The site's most distinctive feature was a pair of adjacent arginines near the end of a helix. They belonged to Alba, a DNA/RNA-binding protein from the TACK group of archaea, and the binder was an antibody Fv. Residues were numbered sequentially along each chain.

Target, Alba: MLSEQRRVTVGNKPLSNYIALVSTFLSQGVKEVVIRGKGENISKAVDLYNILHRRLGDYLKLTNVSIGTERVGGRAVSYIEITLQRTY

Starting design, heavy then light chain: VH: QVQLVESGGGLVKPGGSLRLSCAASGFDKKIYWENWVRQAPGKGLEWVGRIDRESGQWTTDHAAPVKGRFAISRDDSENTLYLQMNSLKTEDTAVYYCTTDLDTGTPGSSDYNTVWGQGTMVTVSS VL: DIQMTQSPSSLSASVGDRVTITCRAGQSVLKFLNWYQQKPGKAPKLLIYAAKNLYSGVPSRFSGSGSGTDFTLTISSLQREDFATYYCQQDLLGTSFGGGTKVEIK

Backbone model:
Amino acid sequence: MLSEQRRVTVGNKPLSNYIALVSTFLSQGVKEVVIRGKGENISKAVDLYNILHRRLGDYLKLTNVSIGTERVGGRAVSYIEITLQRTY
Amino acid sequence: QVQLVESGGGLVKPGGSLRLSCAASGFDKKIYWENWVRQAPGKGLEWVGRIDRESGQWTTDHAAPVKGRFAISRDDSENTLYLQMNSLKTEDTAVYYCTTDLDTGTPGSSDYNTVWGQGTMVTVSS
Amino acid sequence: DIQMTQSPSSLSASVGDRVTITCRAGQSVLKFLNWYQQKPGKAPKLLIYAAKNLYSGVPSRFSGSGSGTDFTLTISSLQREDFATYYCQQDLLGTSFGGGTKVEIK
């Protein structure tokens, strides 16, 4: 059974790169995408979601948002995860 | 009375640079995205690039033939889209259109173009 | 960039004919495919969006179908004002246009 989920961790690349990555996943048949942003990239992760929602509308449904803290090398880093699911 | 007006076209030698402008007027809603599309004389439509706006920031994407040579930007205070064209080649000769939709903020409707400018001609020739 | 292949590149038809134009994407564009009509010296006009939806004011003789990689624009009974060039456009991954189909009077 192939994974129907892909994770996109937002980093320092332009948002257009992440938009293209998600679109490529959808073209390849991926059913669910999780956008993850940490620290200063949290707002950028939300920006990625907002643009995808505007472009694709109801084709991608927001099904979950998780927020929290993780430790990276002993530092606490806040994160967001935004889960999007194809509606068909 | 929505309108897009391109300007800045002209004759330029290969290797040169040119900056195109697209002034938007009459839109009563925030413009969240815009495209540049070009058409060489007697040829088909070719996408050049796109700009998307979110949270007061813009992100851009360009077609492979122009990536690294062209740059899209926007001046929100002038409601004007720009296309900076560098390292121009003869195959860049075309009419350049800016284009968008009347309501770019409505989800699922942002991917097709219903408002077009008149175009501005760029000729790249020795 | 997703390659869009349109066929035929041109065709000749008479008023009243049924005209079919195809567009093939190099990879799936799901249903994110639009059709435009362009007459000489004019900007393109949107006909069909999201593969099958008629844009406001477009005559019902125009229809679109398909999903994934294979798409069709059909004009059920060609009219004199329909002689033009037609372009498909995908808008899933960036955007890209087909090469166009010129519909000429026979």

The arginines were the target's R54 and R55. In the starting design, heavy E54 formed a salt bridge with R54 and heavy D52 formed one with R55. The target's D47 lay nearby, and a second helix offered L15, S16, S23, L26 and S27. The light chain covered part of that helix, along with L56 and Y59. Every structure here, and every claim about binding, was computed by a structure prediction model; none was measured in a laboratory.

## Heavy G108E + light F32L

By the model's reckoning, the heavy G108E + light F32L variant was a far weaker binder than the template, which stayed in place. In the template, heavy G108 shared a backbone-to-backbone H-bond with the target's R54, and light F32 packed against L56 and Y59. The new side chains could not be placed reliably, so the contacts did not show which substitution did the damage. Glycine has no side chain, so glutamate's bulk may have been hard to fit there.

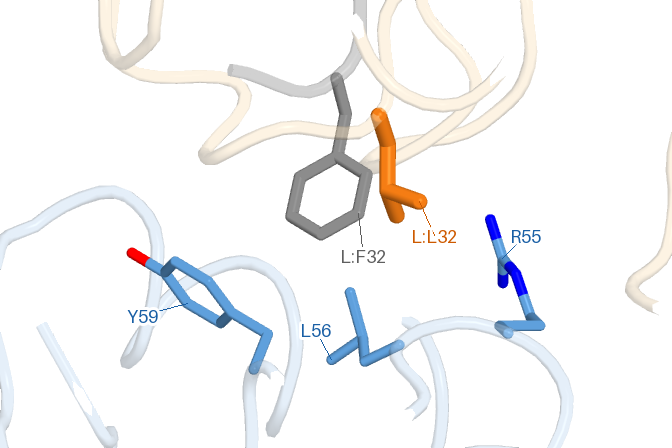
Light F32L near the target's R55, L56 and Y59, with the old side chain in gray, the new one in orange and target residues in blue. The close-ups each come from a single predicted structure, whose polar contacts are dashed; some don't hold up in repeat predictions, and the text doesn't count them.

## Heavy S110D

Heavy S110D on the binder: predicted binding was far down vs. the template, which was kept. The S110 side chain had H-bonded to the backbone of the target's R54 and R55 and packed on R54. An acid beside two arginines sounds favorable on charge alone, yet the model found no dependable position for D110. The contacts therefore left the loss unexplained.

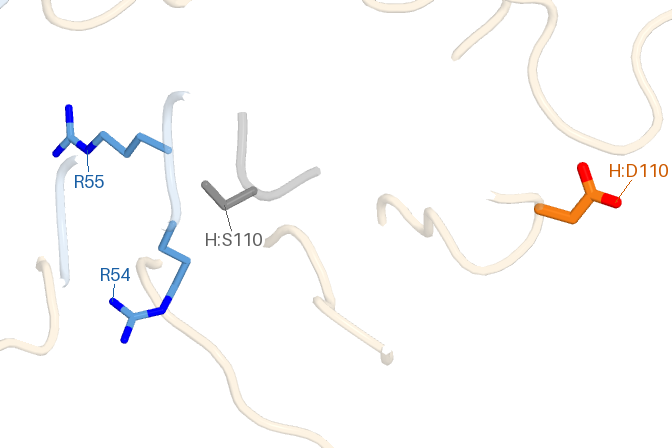
Heavy S110D laid onto the earlier design's pose, beside the target's R54 and R55.

## Heavy P107Q + light L30I

For predicted binding to the target, heavy P107Q + light L30I was severely harmful, and the template was unchanged. Heavy P107 had packed on the target's H53; Q107 held no lasting contact. Light I30 kept L26 but exchanged Y59 for Y88. Heavy D52 also lost its packing on I51, and the backbone link from heavy G108 to R54 disappeared. Glutamine's polarity may have suited the P107 position poorly, but the two substitutions were not separated.

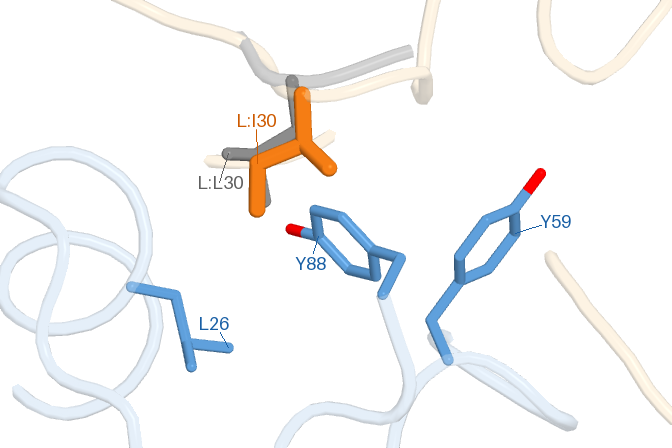
Light L30I near the target's L26, Y59 and Y88.

## Light S28T + light L30G

By the model's reckoning, the light S28T + light L30G variant was a much weaker binder than the template, so the template held. S28 had contacted the target's S27 partly through a backbone H-bond, while L30 packed on L26 and Y59. Neither replacement settled into a trustworthy pose. Glycine removed the whole hydrophobic side chain at position 30, a likely cost, although S28T could have contributed.

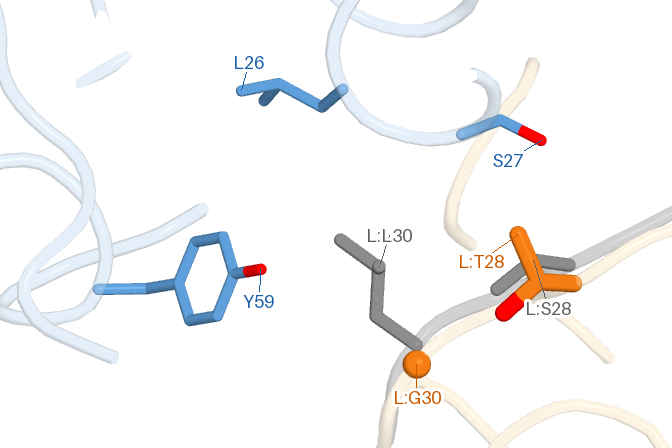
Light S28T + light L30G laid onto the earlier design's pose, near the target's L26, S27 and Y59.

## Heavy T59V

Heavy T59V on the binder: modelled binding was far down vs. the template, which again stayed. T59 had packed on the target's L15 while its side chain H-bonded to the backbone of S16. Valine is close to threonine in size but has no hydroxyl, so losing that H-bond was the likeliest reason. V59 itself was not placed with confidence.

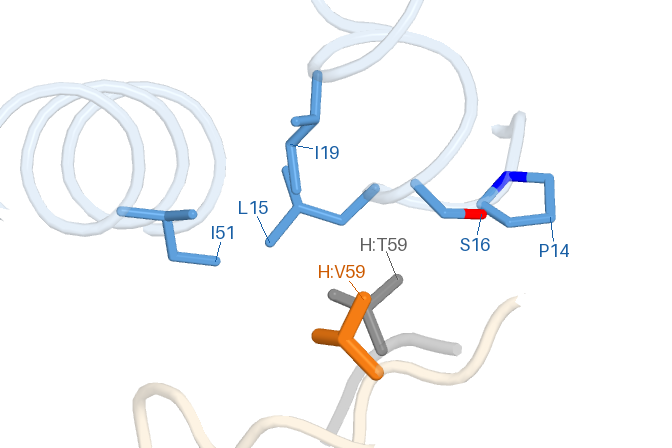
Heavy T59V near the target's P14, L15, S16, I19 and I51.

## Heavy E54L + heavy S55A

For binding to the target, heavy E54L + heavy S55A was strongly harmful by prediction, and the template was retained. E54 had formed a salt bridge with the target's R54 and an H-bond to N50, despite sitting close to the like-charged D47. L54 packed instead on L15, S16, I19 and I51. S55 had H-bonded to D47, which A55 only packed against. The added greasy contact probably did not repay the lost polar ones, though the share owed to each substitution was unknown.

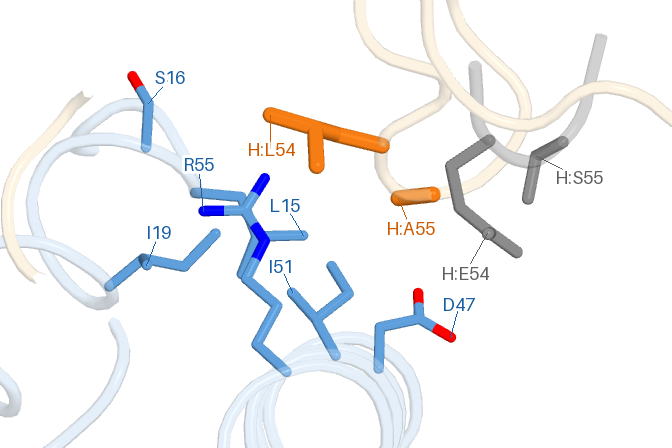
Heavy E54L + heavy S55A, with the old binder laid onto the new pose, near the target's L15, S16, I19, D47, I51 and R55.

## Light L92F

By the model's reckoning, the light L92F variant was a far weaker binder than the template, which was not replaced. L92 had packed on the target's S23 and S27 and made a backbone H-bond to S23. F92 packed more widely, reaching L26 and L56 as well, but that H-bond was gone, and heavy E54 lost its contacts with D47 and its H-bond to N50. The larger ring may have disturbed the fit.

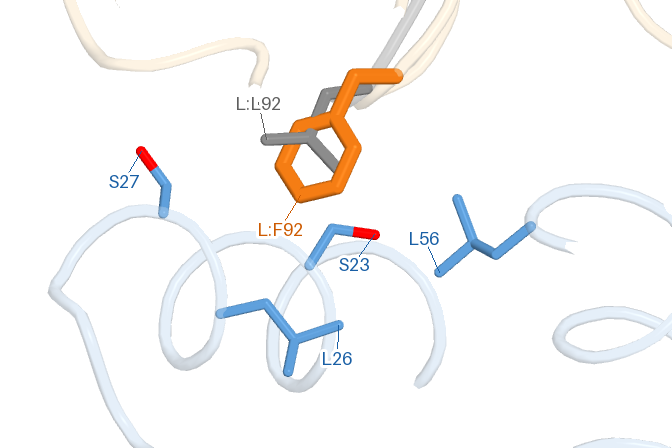
Light L92F near the target's S23, L26, S27 and L56.

## Light F32M

Light F32M on the binder: expected binding was down vs. the template, a plain drop rather than a large one, and the template stayed. M32 still packed on the target's L56 and Y59, as F32 had. Elsewhere, heavy Y32 lost R54, heavy R50 lost R55 and heavy D52 lost I51. Methionine is hydrophobic but not aromatic, which may have made it a poorer partner for this patch.

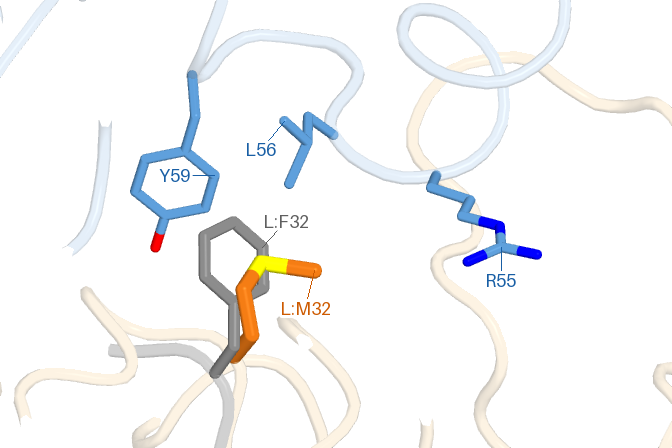
Light F32M near the target's R55, L56 and Y59.

## Light L92F + light L93F

For predicted binding to the target, light L92F + light L93F was very harmful, leaving the template as it was. F92 again packed on the target's S23, L26, S27 and L56 without the backbone H-bond to S23. F93 packed on A20 and S23, just as L93 had. The missing H-bond may have mattered; the contacts at position 93 offered no explanation.

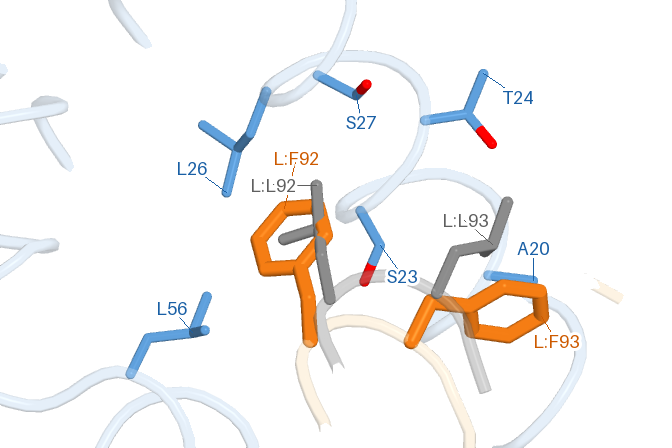
Light L92F + light L93F near the target's A20, S23, T24, L26, S27 and L56.

## Heavy D52Y + heavy E54N

By the model's reckoning, the heavy D52Y + heavy E54N variant was a much weaker binder than the template, which carried on. D52 had paired with the target's R55 and E54 with R54. Both substitutions removed a negative charge facing an arginine, a probable reason for the loss. Neither new residue was modelled securely, and their effects could not be told apart.

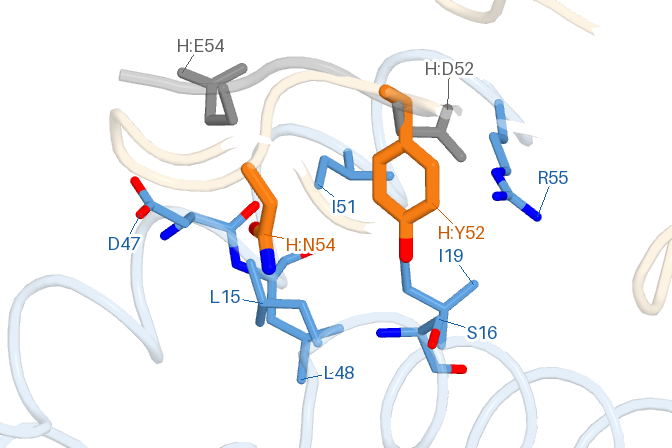
Heavy E54N + heavy D52Y laid onto the earlier design's pose, near the target's L15, S16, I19, D47, L48, I51 and R55.

## Heavy R53I + heavy G108E

Heavy R53I + heavy G108E on the binder: predicted binding was far down vs. the template, which stood. R53 had made only marginal contact with the target's R54, while G108 held its backbone link to that same residue. Neither I53 nor E108 had a reliable pose. Glutamate's bulk at a glycine position was again a plausible problem, but R53I was not tested alone.

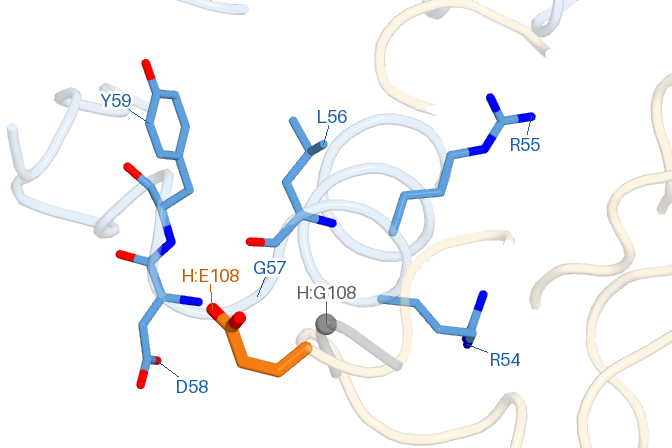
Heavy G108E laid onto the earlier design's pose, near the target's R54, R55, L56, G57, D58 and Y59.

## Heavy Q57R + heavy S110P

For binding to the target, heavy Q57R + heavy S110P was beneficial by prediction, and this variant became the new template. Q57 had held no lasting contact; R57 packed on the target's L15 and K44 and formed a salt bridge with D47. P110 gave up the serine's H-bonds and only grazed R54 and R55. The new opposite-charge pairing with D47 was the likelier source of the gain, though the pair was tested only together.

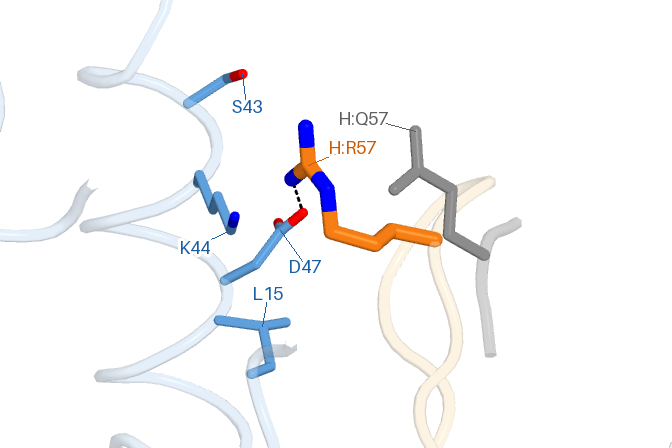
Heavy Q57R near the target's L15, S43, K44 and D47.

## Light L93I

By the model's reckoning, the light L93I variant was a stronger binder than the template, and it was carried forward. In that template L93 packed on the target's S23; I93 packed on S23 and T24. The side chain stayed hydrophobic and the same size, so its changed shape may have allowed the slightly broader contact.

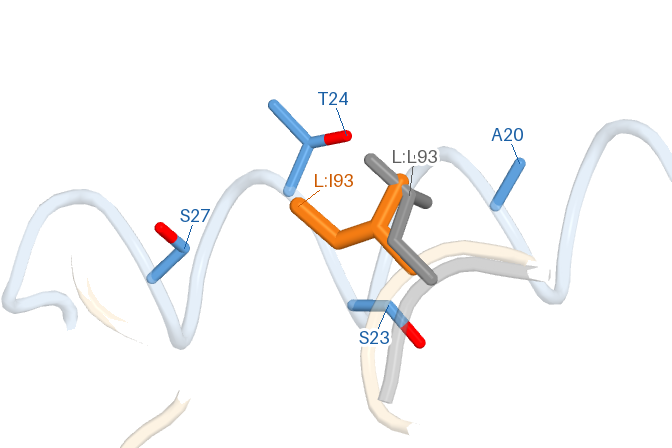
Light L93I near the target's A20, S23, T24 and S27.

## Heavy Y32D + heavy P107A

Heavy Y32D + heavy P107A on the binder: computed binding was far down vs. the template, which remained. Y32 had packed on the target's R54, and D32 scarcely met it. P107 had packed on H53; A107 lost that and only brushed R54. Both replacements were smaller, so lost packing was a reasonable explanation, with no way to divide the blame.

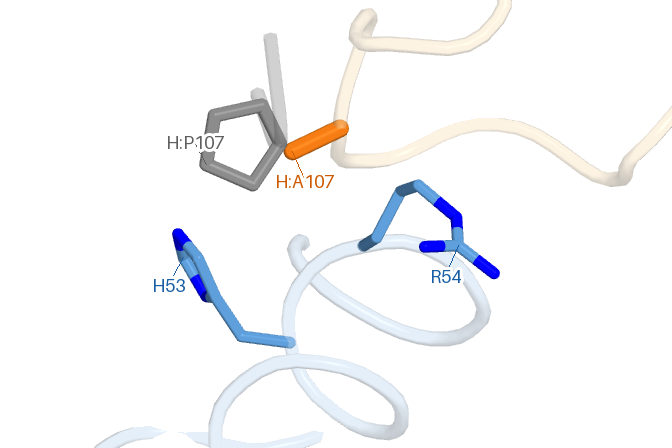
Heavy P107A near the target's H53 and R54.

## Heavy Y32W

For predicted binding to the target, heavy Y32W was inconsequential, and the template was left alone. W32 packed on the target's R54 just as Y32 had. Both side chains are large and aromatic, which probably made them interchangeable here.

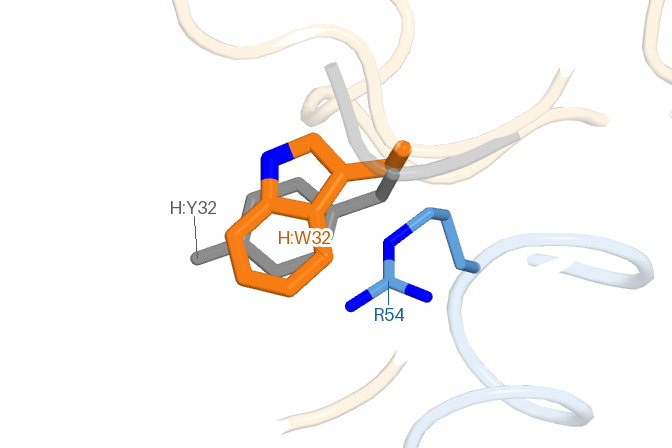
Heavy Y32W beside the target's R54.

## Heavy E54F + heavy P107R

By the model's reckoning, the heavy E54F + heavy P107R variant was a far weaker binder than the template, which was kept. F54 packed on the target's L15, D47 and I51 but lost the salt bridge with R54 and the H-bond to N50. R107 packed on H53 and added an H-bond to it. Heavy R57 also lost its packing on L15 and K44. Losing the negative charge opposite R54 was a likely cost, though P107R was not isolated.

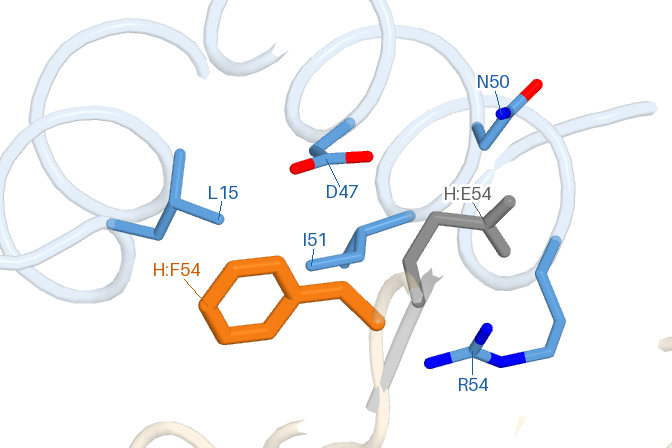
Heavy E54F near the target's L15, D47, N50, I51 and R54.

## Heavy R57Q + heavy P107I

Heavy R57Q + heavy P107I on the binder: predicted binding was down vs. the template, a plain loss, and the template stayed. R57 had packed on the target's L15 and K44, H-bonded to S43 and formed a salt bridge with D47; Q57 held none of these steadily. I107 still packed on H53. The lost charge pairing with D47 was the likelier cause, but the substitutions came together.

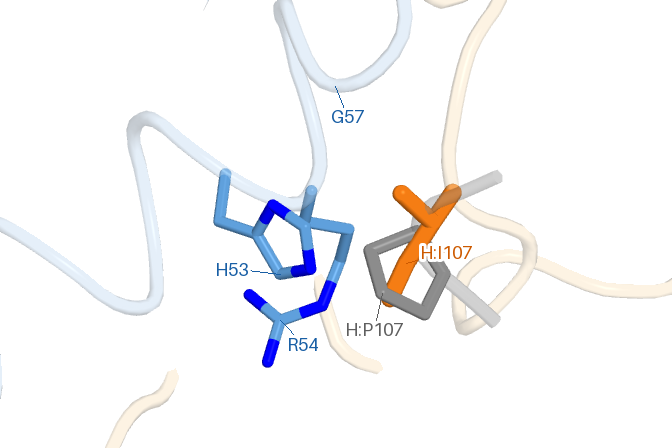
Heavy P107I near the target's H53, R54 and G57.

## The best design

The best design was the start plus heavy Q57R + heavy S110P + light L93I, and it was predicted to bind far better than the start.

Final design, heavy then light chain: VH: QVQLVESGGGLVKPGGSLRLSCAASGFDKKIYWENWVRQAPGKGLEWVGRIDRESGRWTTDHAAPVKGRFAISRDDSENTLYLQMNSLKTEDTAVYYCTTDLDTGTPGSPDYNTVWGQGTMVTVSS VL: DIQMTQSPSSLSASVGDRVTITCRAGQSVLKFLNWYQQKPGKAPKLLIYAAKNLYSGVPSRFSGSGSGTDFTLTISSLQREDFATYYCQQDLIGTSFGGGTKVEIK

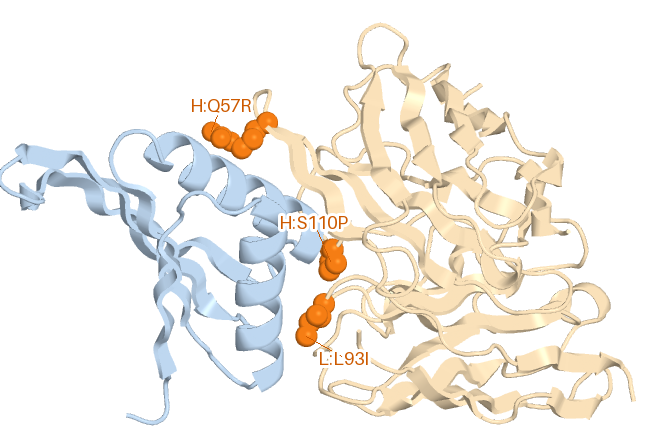
The whole final complex, with the target in pale blue, the binder in pale orange and the side chains that differ from the start as orange spheres.

## What this target wanted from a binder

The predictions favored matching charge to charge. Heavy D52 and E54 faced the target's R55 and R54, and every variant that replaced E54 fared far worse, though always alongside another substitution. Arginine at heavy 57 suited D47, with the same caution about paired changes. Heavy T59 was best left alone: valine, tested by itself, cost a great deal.

Heavy 32 favored a large aromatic, either tyrosine or tryptophan. Heavy 107 favored proline over the four alternatives tried, and heavy 108 favored glycine over glutamate, but none of those changes was tested alone. At heavy 110 aspartate was clearly disfavored, while proline was accepted in a winning pair.

On the light chain, the predictions favored phenylalanine at 32, leucine at 92 and isoleucine at 93. Leucine at 30 also looked worth keeping, on less certain evidence. The main things to avoid were removing the acids that faced the arginines, and enlarging light 92 for extra contact: phenylalanine there touched more of the target and was still predicted to bind far worse.